# Fitting an antibody to the helices and turns of a sigma-54 factor interaction protein

How do you grip a surface where much of what is on offer is backbone? Our target, a sigma-54 factor interaction domain-containing protein from Bacteroidota, presents short helices linked by glycine-containing turns. Lysines, threonines and a few hydrophobic side chains surround them, so a binder has to combine well-aimed hydrogen bonds with close packing.

Here is the target: MNAAFLKALKAHPWKGNIRELKNVIERCIILAPGVLDPSILPADFNIEADADSLDLKAVEKKHIAKVLSSTAGNKTQAAKLLGIGLTTLYQKLKDYNL

And here is the starting antibody Fv: VH: DVQLQESGPSLVKPSQTLSLTCSVTGDSISSDDWSWIRKFPGNRLEYMGYVESGGSTYYNPSLKSRISITRDTSKNQYYLDLNSVTTEDTATYYCANIDGDYWGQGTLVTVSA VL: DIVLTQSPATLSVTPGNSVSLSCRASQSISNFLHWYQQKSHESPRLLIKYATRRASGIPSRFRGRGRGTRFRLSINSVETEDFGMYFCQQNRDPNYTFGGGTKLEIK

Here is the predicted structure of the unmutated complex.
Amino acid sequence: MNAAFLKALKAHPWKGNIRELKNVIERCIILAPGVLDPSILPADFNIEADADSLDLKAVEKKHIAKVLSSTAGNKTQAAKLLGIGLTTLYQKLKDYNL
Amino acid sequence: DVQLQESGPSLVKPSQTLSLTCSVTGDSISSDDWSWIRKFPGNRLEYMGYVESGGSTYYNPSLKSRISITRDTSKNQYYLDLNSVTTEDTATYYCANIDGDYWGQGTLVTVSA
Amino acid sequence: DIVLTQSPATLSVTPGNSVSLSCRASQSISNFLHWYQQKSHESPRLLIKYATRRASGIPSRFRGRGRGTRFRLSINSVETEDFGMYFCQQNRDPNYTFGGGTKLEIK
């Protein structure tokens, strides 16, 4: 069980039901008996940070990080995909501590 | 096939403005970000600055009061102006796209009285 | 400014042997470290981007690694065309900087 998997479990808003926890763990064991990582969790586990989704800066930070990751760190390409200038991207990366 | 070519004077007197042109063929300069780099005697490289596809610029702080990078998209060219040069500005000047995939040949500029 | 320190300044090698060149950053630059080769009377040539990714057309004998502050360029079985200067460069900050270079020369 890797650290990312444990983090996803802790972030889930469990409804206080032991049966739900048992069902999720049993399903994960069936799907990936080797290394448990967050990709095998039900989709709603990976859609977290619900409070952050309403803040425009939080949404922007996450989107910038996602696009930068999709370009494997290429900032010129990421800036194009984001529709902003490269110097603007550098400023946003600095502001968001990315 | 993208090609870059520097052009301009090879000799500039102290206190004058060094002006160089980079001509780009094989792609539109509007589709990339473009930079100037120089190599001093003794093999030290310095990144001077760049112009973005949208027209905004970034300059090395050590040059900020003296440097201007501009472009003319109709000619597919971009330019370096370096004001108030001294003998310490003697270097080989290169144009390149910002990611370093394409470089000009370089042009030696000597600053001498 | 982010200072990149390259070592050694000069590295003498017999063709066929392998070498490793070092670049150290004054602060963490994640993987935003790139390697260039410059032979006499030529323009710089991009070898490795983002610490580990070979640029198009670069032979597999060139390998980059590192993250954070410590980076290395390895050249396995050095060929005669590999002699020249090697520079690291960072774009973690918009004020891009180069290392001082390592000269790779024939022993």

Every structure and outcome we discuss comes from a computer model, and none has been tested at the bench. H: and L: mark the antibody's heavy and light chains, numbered sequentially along each, and residues without a prefix belong to the target.

At the outset, the heavy chain meets T76, K80 and G85 to T87, while the light chain covers A72 to K75 and Y90. We compare each mutant with the best design so far and carry its replacements forward only if it comes out ahead.

## H:G54→K

We begin in CDR-H2 with H:G54→K, and predicted affinity stays about level. The glycine has no steady contact, whereas the lysine lies against I84. Meanwhile, H:D99 trades its hydrogen bond to T76 for one to N74. An added contact, then, need not bring a net gain.

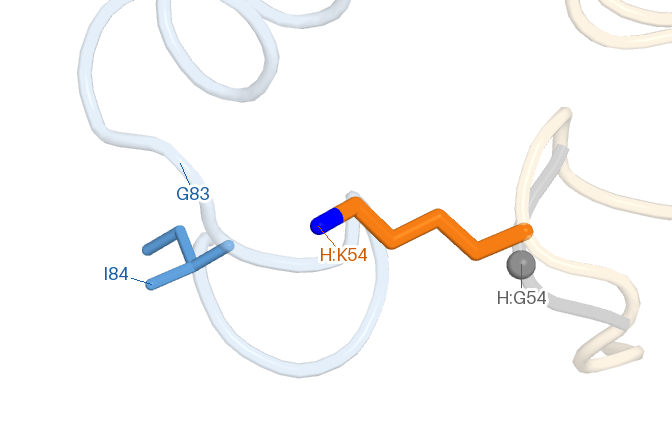
H:G54→K beside G83 and I84, with the old side chain in gray, the new one in orange and target residues in blue. Each close-up shows one of several predicted models, with close polar atoms joined by dashes; the text follows the consensus of the predictions, so the two can differ.

## L:N91→M/L:P94→N

With L:N91→M/L:P94→N in CDR-L3, the modelled interface deteriorates. L:N91 normally hydrogen-bonds through its backbone to K75 and Y90, and L:P94 rests against Y90. The model cannot place this mutant reliably. Both original residues may help shape the loop, but we cannot separate their effects.

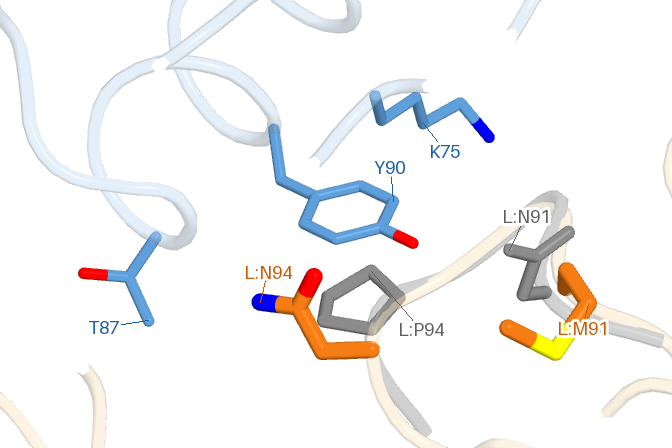
L:N91→M/L:P94→N overlaid on the earlier pose, with K75, T87 and Y90.

## H:D33→S/L:D93→N

The pair H:D33→S/L:D93→N comes out behind in the prediction. H:D33, in CDR-H1, only grazes T76 and L86, and L:D93, in CDR-L3, only grazes Y90, yet without them the docking becomes uncertain. Losing two negative charges near a lysine-rich surface could matter, although these faint contacts cannot tell us.

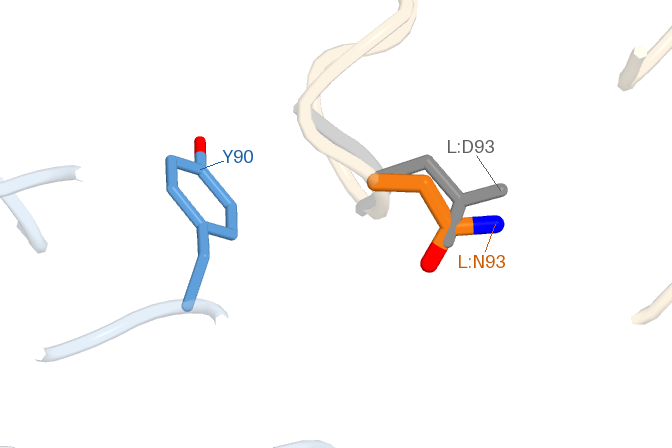
L:D93→N near Y90, overlaid on the earlier pose.

## H:D99→H

In CDR-H3, H:D99→H makes the antibody less likely to bind, by the model. The aspartate hydrogen-bonds to T76, and with histidine no dependable pose emerges. A compact carboxylate presumably suits the threonine better than a larger, mostly neutral ring does.

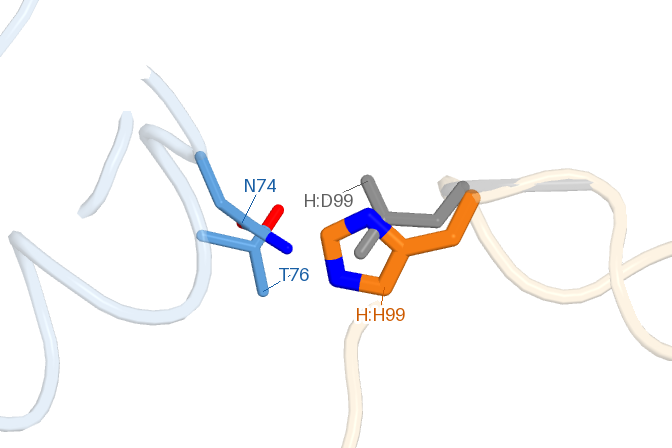
H:D99→H overlaid on the earlier pose, beside N74 and T76.

## H:I98→V/L:D93→G

Predicted affinity falls with H:I98→V/L:D93→G. The CDR-H3 isoleucine packs against T76, and valine is a carbon smaller. Glycine, for its part, may loosen CDR-L3. The mutant's placement is too uncertain to show new contacts, and either replacement could be responsible.

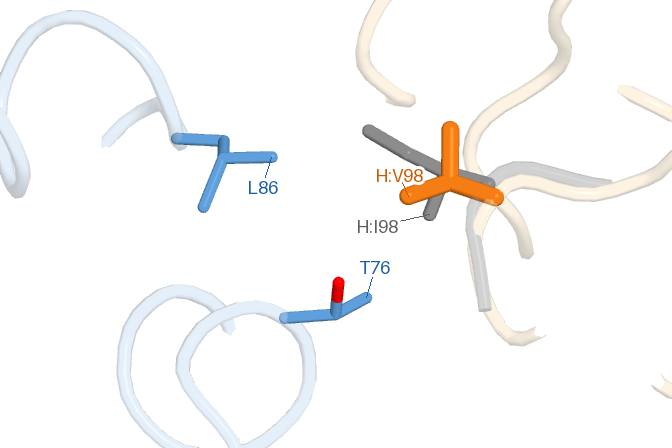
H:I98→V with T76 and L86, overlaid on the earlier pose.

## H:E52→D

Now take H:E52→D in CDR-H2: the modelled interface improves. The glutamate hydrogen-bonds to the backbone of L86 and T87 and to the T87 side chain. Aspartate keeps these bonds, though it packs less against G85 to T87. Here a helix begins, and its exposed backbone NH groups are natural partners for a carboxylate.

Around it, H:D33 and H:I98 settle against L86 and H:S56 against T87, while H:Y50 loses its packing with T87 and H:I98 with T76. The shorter side chain plausibly lets the neighboring loops draw closer. This becomes the best design so far.

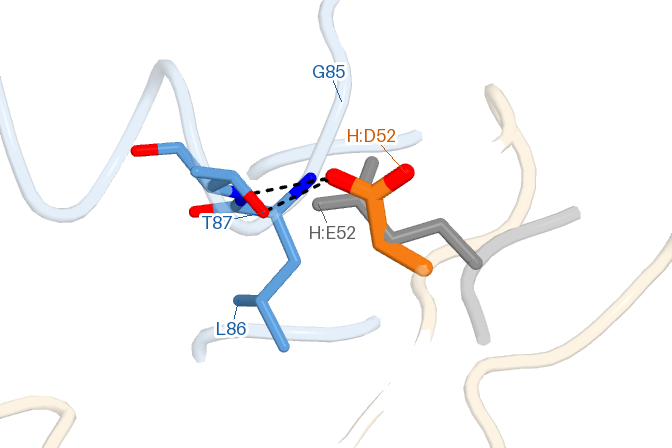
H:E52→D next to G85, L86 and T87.

## H:S56→Q

Further along CDR-H2, H:S56→Q leaves predicted affinity essentially unchanged. Glutamine keeps the serine's packing against T87 and adds a hydrogen bond to T88, but H:Y50 loses contact with L86. Gain and loss may simply cancel, and we keep serine.

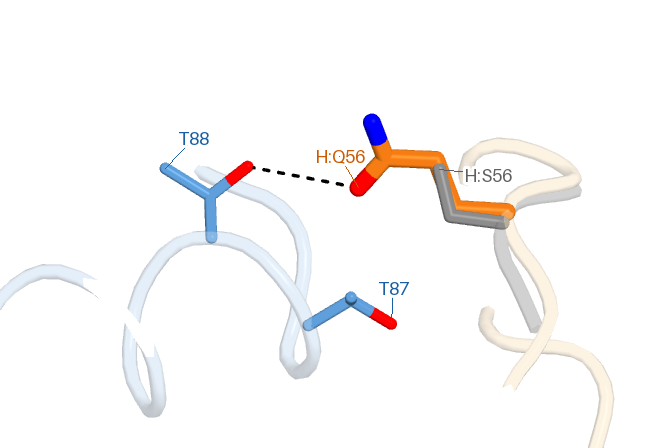
H:S56→Q alongside T87 and T88.

## H:S31→P/L:D93→K

H:S31→P/L:D93→K is predicted to destabilize the complex severely. H:S31, in CDR-H1, makes a backbone hydrogen bond to K80, and L:D93 brushes K75 and Y90. The mutant has no trustworthy pose. Proline could distort its loop, and lysine reverses a charge near K75, so we have two suspects.

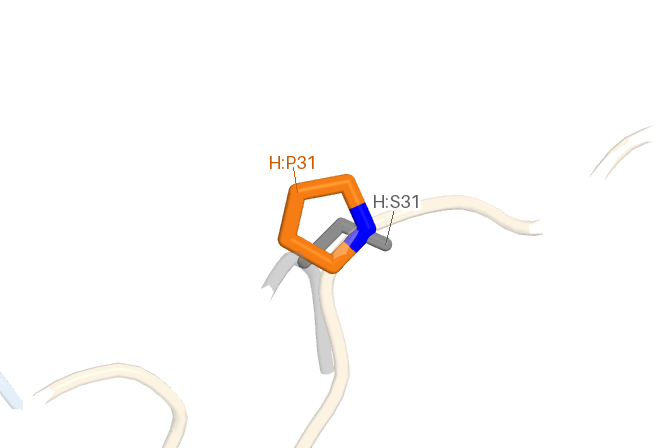
H:S31→P overlaid on the earlier pose, with no target residue near enough to draw.

## H:S31→E/L:Y96→D

For H:S31→E/L:Y96→D, the prediction is roughly a tie. Glutamate preserves the backbone bond to K80. In CDR-L3, the tyrosine's packing and hydrogen bond with Y90 dwindle to a glancing aspartate contact, and L:R92 loses its backbone bond to K75. H:Y50 now meets Y90, which may compensate, as may the added negative charge. We carry neither replacement forward.

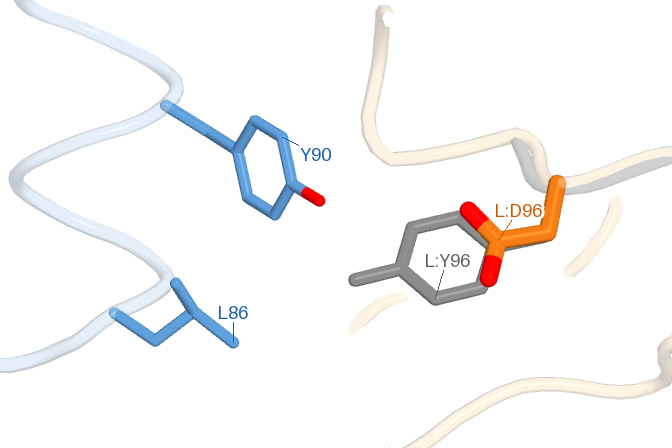
L:Y96→D with L86 and Y90.

## L:F32→W

Moving to CDR-L1, we try L:F32→W, and predicted affinity rises. Phenylalanine packs against G73 and K75. Tryptophan keeps both contacts, extends to L68 and hydrogen-bonds to the G73 backbone, although H:Y50 loses its packing with L86.

Indole seems well matched to this turn: its broad face can lie over a glycine, and its NH can donate to a carbonyl, which phenylalanine cannot do. The tryptophan joins H:D52 in the best design so far.

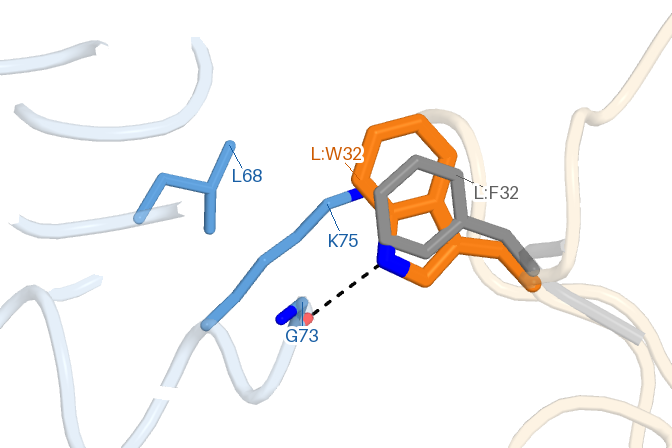
L:F32→W among L68, G73 and K75.

## H:T57→V/H:D99→W

H:T57→V/H:D99→W comes out far behind in the prediction. H:T57, in CDR-H2, scarcely reaches T87, while H:D99 supplies the hydrogen bond to T76. The model finds no convincing arrangement for the mutant. A bulky ring in place of H:D99 would echo the histidine result, but the valine may contribute too.

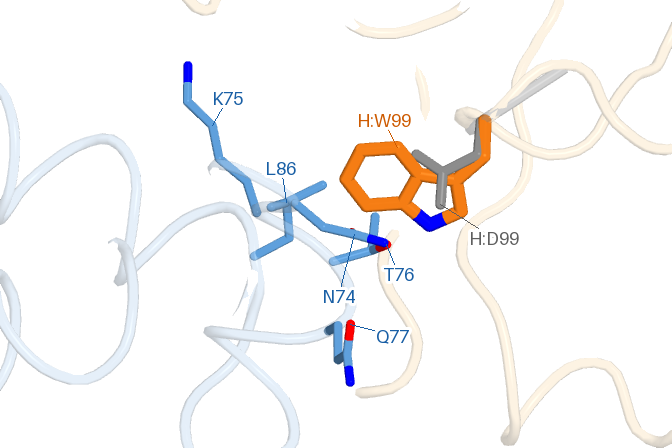
H:D99→W overlaid on the earlier pose, amid N74, K75, T76, Q77 and L86.

## L:D93→Q

With L:D93→Q alone, predicted affinity falls sharply. The aspartate lightly touches K75 and Y90, and glutamine retains only the faint contact with Y90. So small a difference in contacts hardly explains the result. Charge or length could matter, since glutamine alters both.

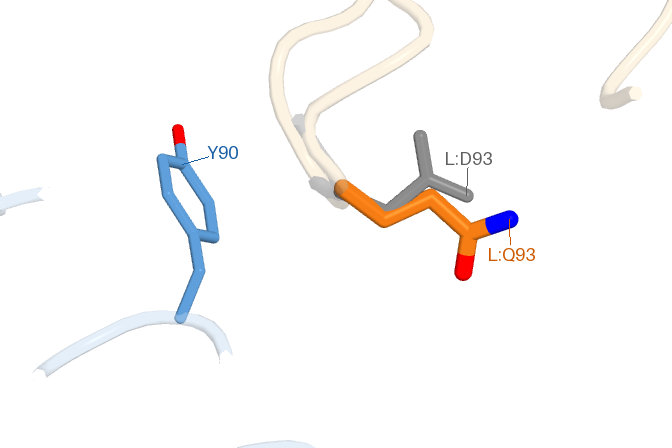
L:D93→Q beside Y90.

## H:D33→K/H:S56→N

The modelled interface deteriorates badly under H:D33→K/H:S56→N. In the best design so far, these positions pack against L86 and T87, respectively, and the mutant cannot be docked with confidence. Because H:S56 tolerates glutamine, suspicion leans toward the long, positive lysine, although it is never tested alone.

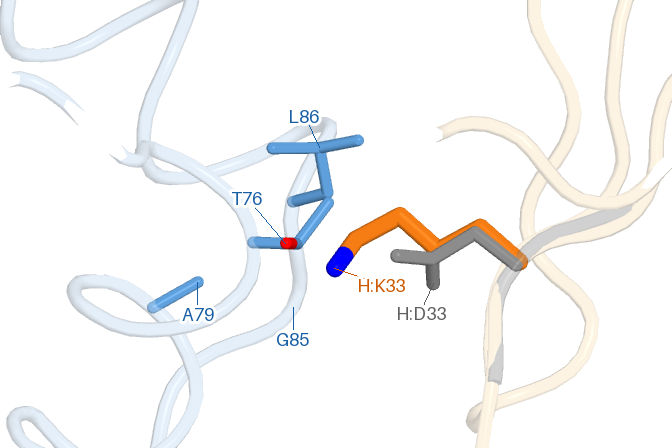
H:D33→K overlaid on the earlier pose, with T76, A79, G85 and L86.

## L:D93→E

L:D93→E makes binding much less likely, by the model. Like glutamine, glutamate brushes Y90 and loses the light touch on K75. This time the negative charge survives, so charge alone is not enough. Perhaps the short aspartate holds the carboxylate in just the right place, or supports the shape of CDR-L3.

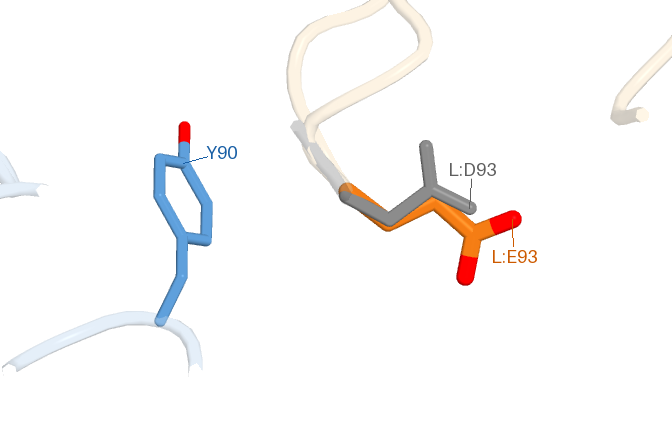
L:D93→E near Y90, with the old binder overlaid on the new pose.

## L:D93→F

Next comes L:D93→F, which is predicted to destabilize the complex greatly. Where aspartate skims K75 and Y90, the ring skims Y90 and the target's L93, K94 and L98 without packing firmly on any of them. Reaching more residues apparently does not make up for whatever the aspartate provides.

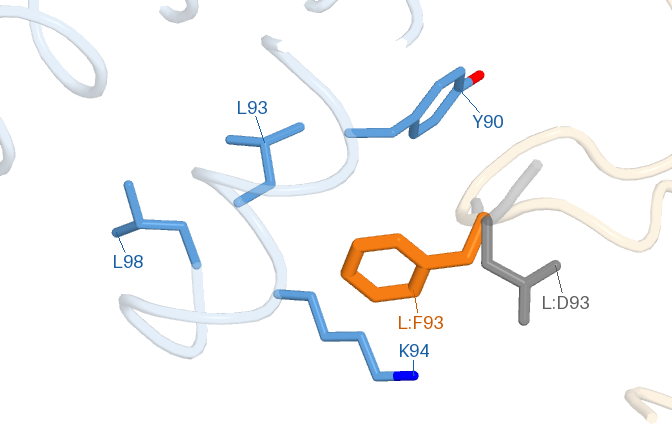
L:D93→F with the target's Y90, L93, K94 and L98.

## L:Y50→V

In CDR-L2, L:Y50→V lowers predicted affinity. Tyrosine lies against G73 and N74, whereas valine makes only marginal contact with A72. L:W32 also loses its hydrogen bond to the G73 backbone. This suggests that the two rings hold the turn together, and that a small branched side chain cannot cover it.

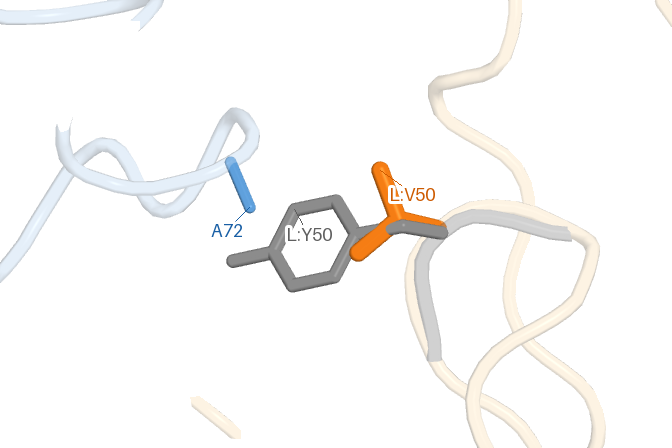
L:Y50→V near A72, with the old binder overlaid on the new pose.

## H:S31→T/H:G54→K

The combination H:S31→T/H:G54→K comes out ahead in the prediction. By this stage, neither H:S31 nor H:G54 has a steady target contact. Threonine restores the backbone hydrogen bond to K80, and lysine packs against I84 and G85, probably through its hydrocarbon stem.

Recall that the same lysine makes little difference in the starting design. The gain here could come from threonine, from the pairing or from the changed background. Both replacements enter the best design so far.

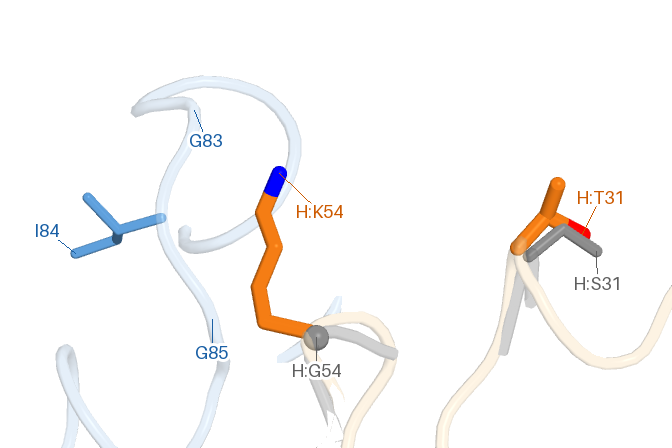
H:S31→T/H:G54→K with G83, I84 and G85.

## L:N31→R

When we make L:N31→R in CDR-L1, predicted affinity drops steeply. Asparagine just brushes A72, and arginine finds no steady partner. Next door, L:W32 loses its packing against L68. The long, positive side chain may disturb how the tryptophan sits, though the contacts only partly account for so large an effect.

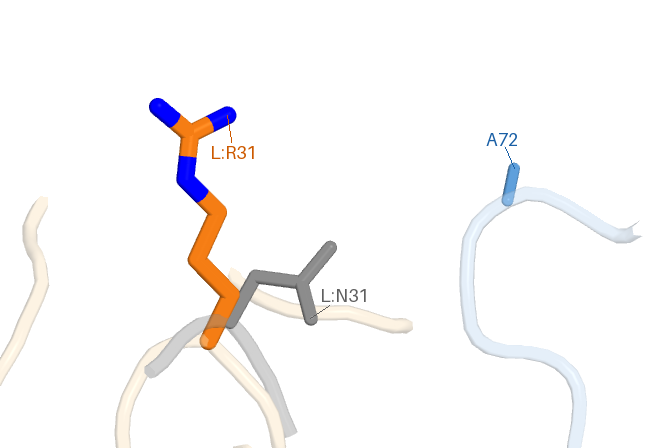
L:N31→R in the vicinity of A72.

## What this target wants from a binder

The best design overall carries H:S31→T/H:E52→D/H:G54→K/L:F32→W. It comes out far ahead of the start in the prediction, although the model is only moderately confident of its interface.

Here is its sequence: VH: DVQLQESGPSLVKPSQTLSLTCSVTGDSISTDDWSWIRKFPGNRLEYMGYVDSKGSTYYNPSLKSRISITRDTSKNQYYLDLNSVTTEDTATYYCANIDGDYWGQGTLVTVSA VL: DIVLTQSPATLSVTPGNSVSLSCRASQSISNWLHWYQQKSHESPRLLIKYATRRASGIPSRFRGRGRGTRFRLSINSVETEDFGMYFCQQNRDPNYTFGGGTKLEIK

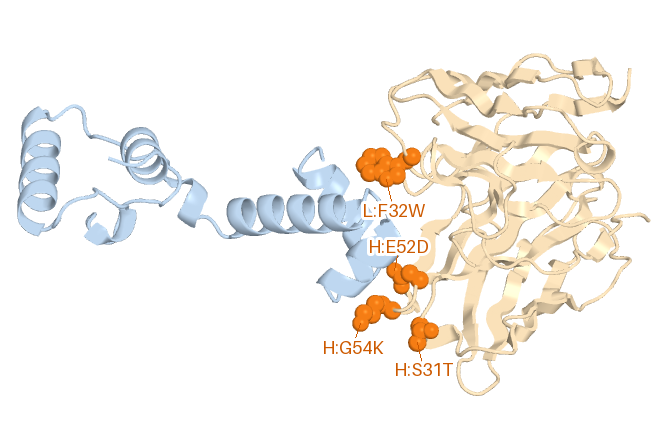
The final complex, with the target in pale blue, the binder in pale orange and the side chains that differ from the start as orange spheres.

The predictions favor two features above all. One is a short carboxylate, H:D52, at the backbone of L86 and T87, with H:D33 and H:I98 packing against L86 and H:S56 and H:Y50 meeting T87. The other is a pair of aromatic rings over the G73 turn: L:Y50 for coverage, and L:W32 for both packing and a hydrogen bond.

Around these, the model prefers the small acidic H:D99 facing T76, and H:T31 together with H:K54 along the edge from K80 to G85. CDR-L3 holds K75 and Y90 through backbone bonds and the packing of L:P94 and L:Y96, though that tyrosine appears replaceable in at least one pairing. The predictions also favor keeping L:D93, whose slight contacts belie its apparent importance: even glutamate fares much worse.

What they disfavor is a bulky ring in place of H:D99, a small side chain in place of L:Y50 and an arginine beside L:W32. Replacing H:D33, or L:N91 with L:P94, also looks risky, on the evidence of double mutants only. On this surface, the model rewards side chains whose length and shape fit the target's backbone, and an extra contact alone is no guarantee of a gain.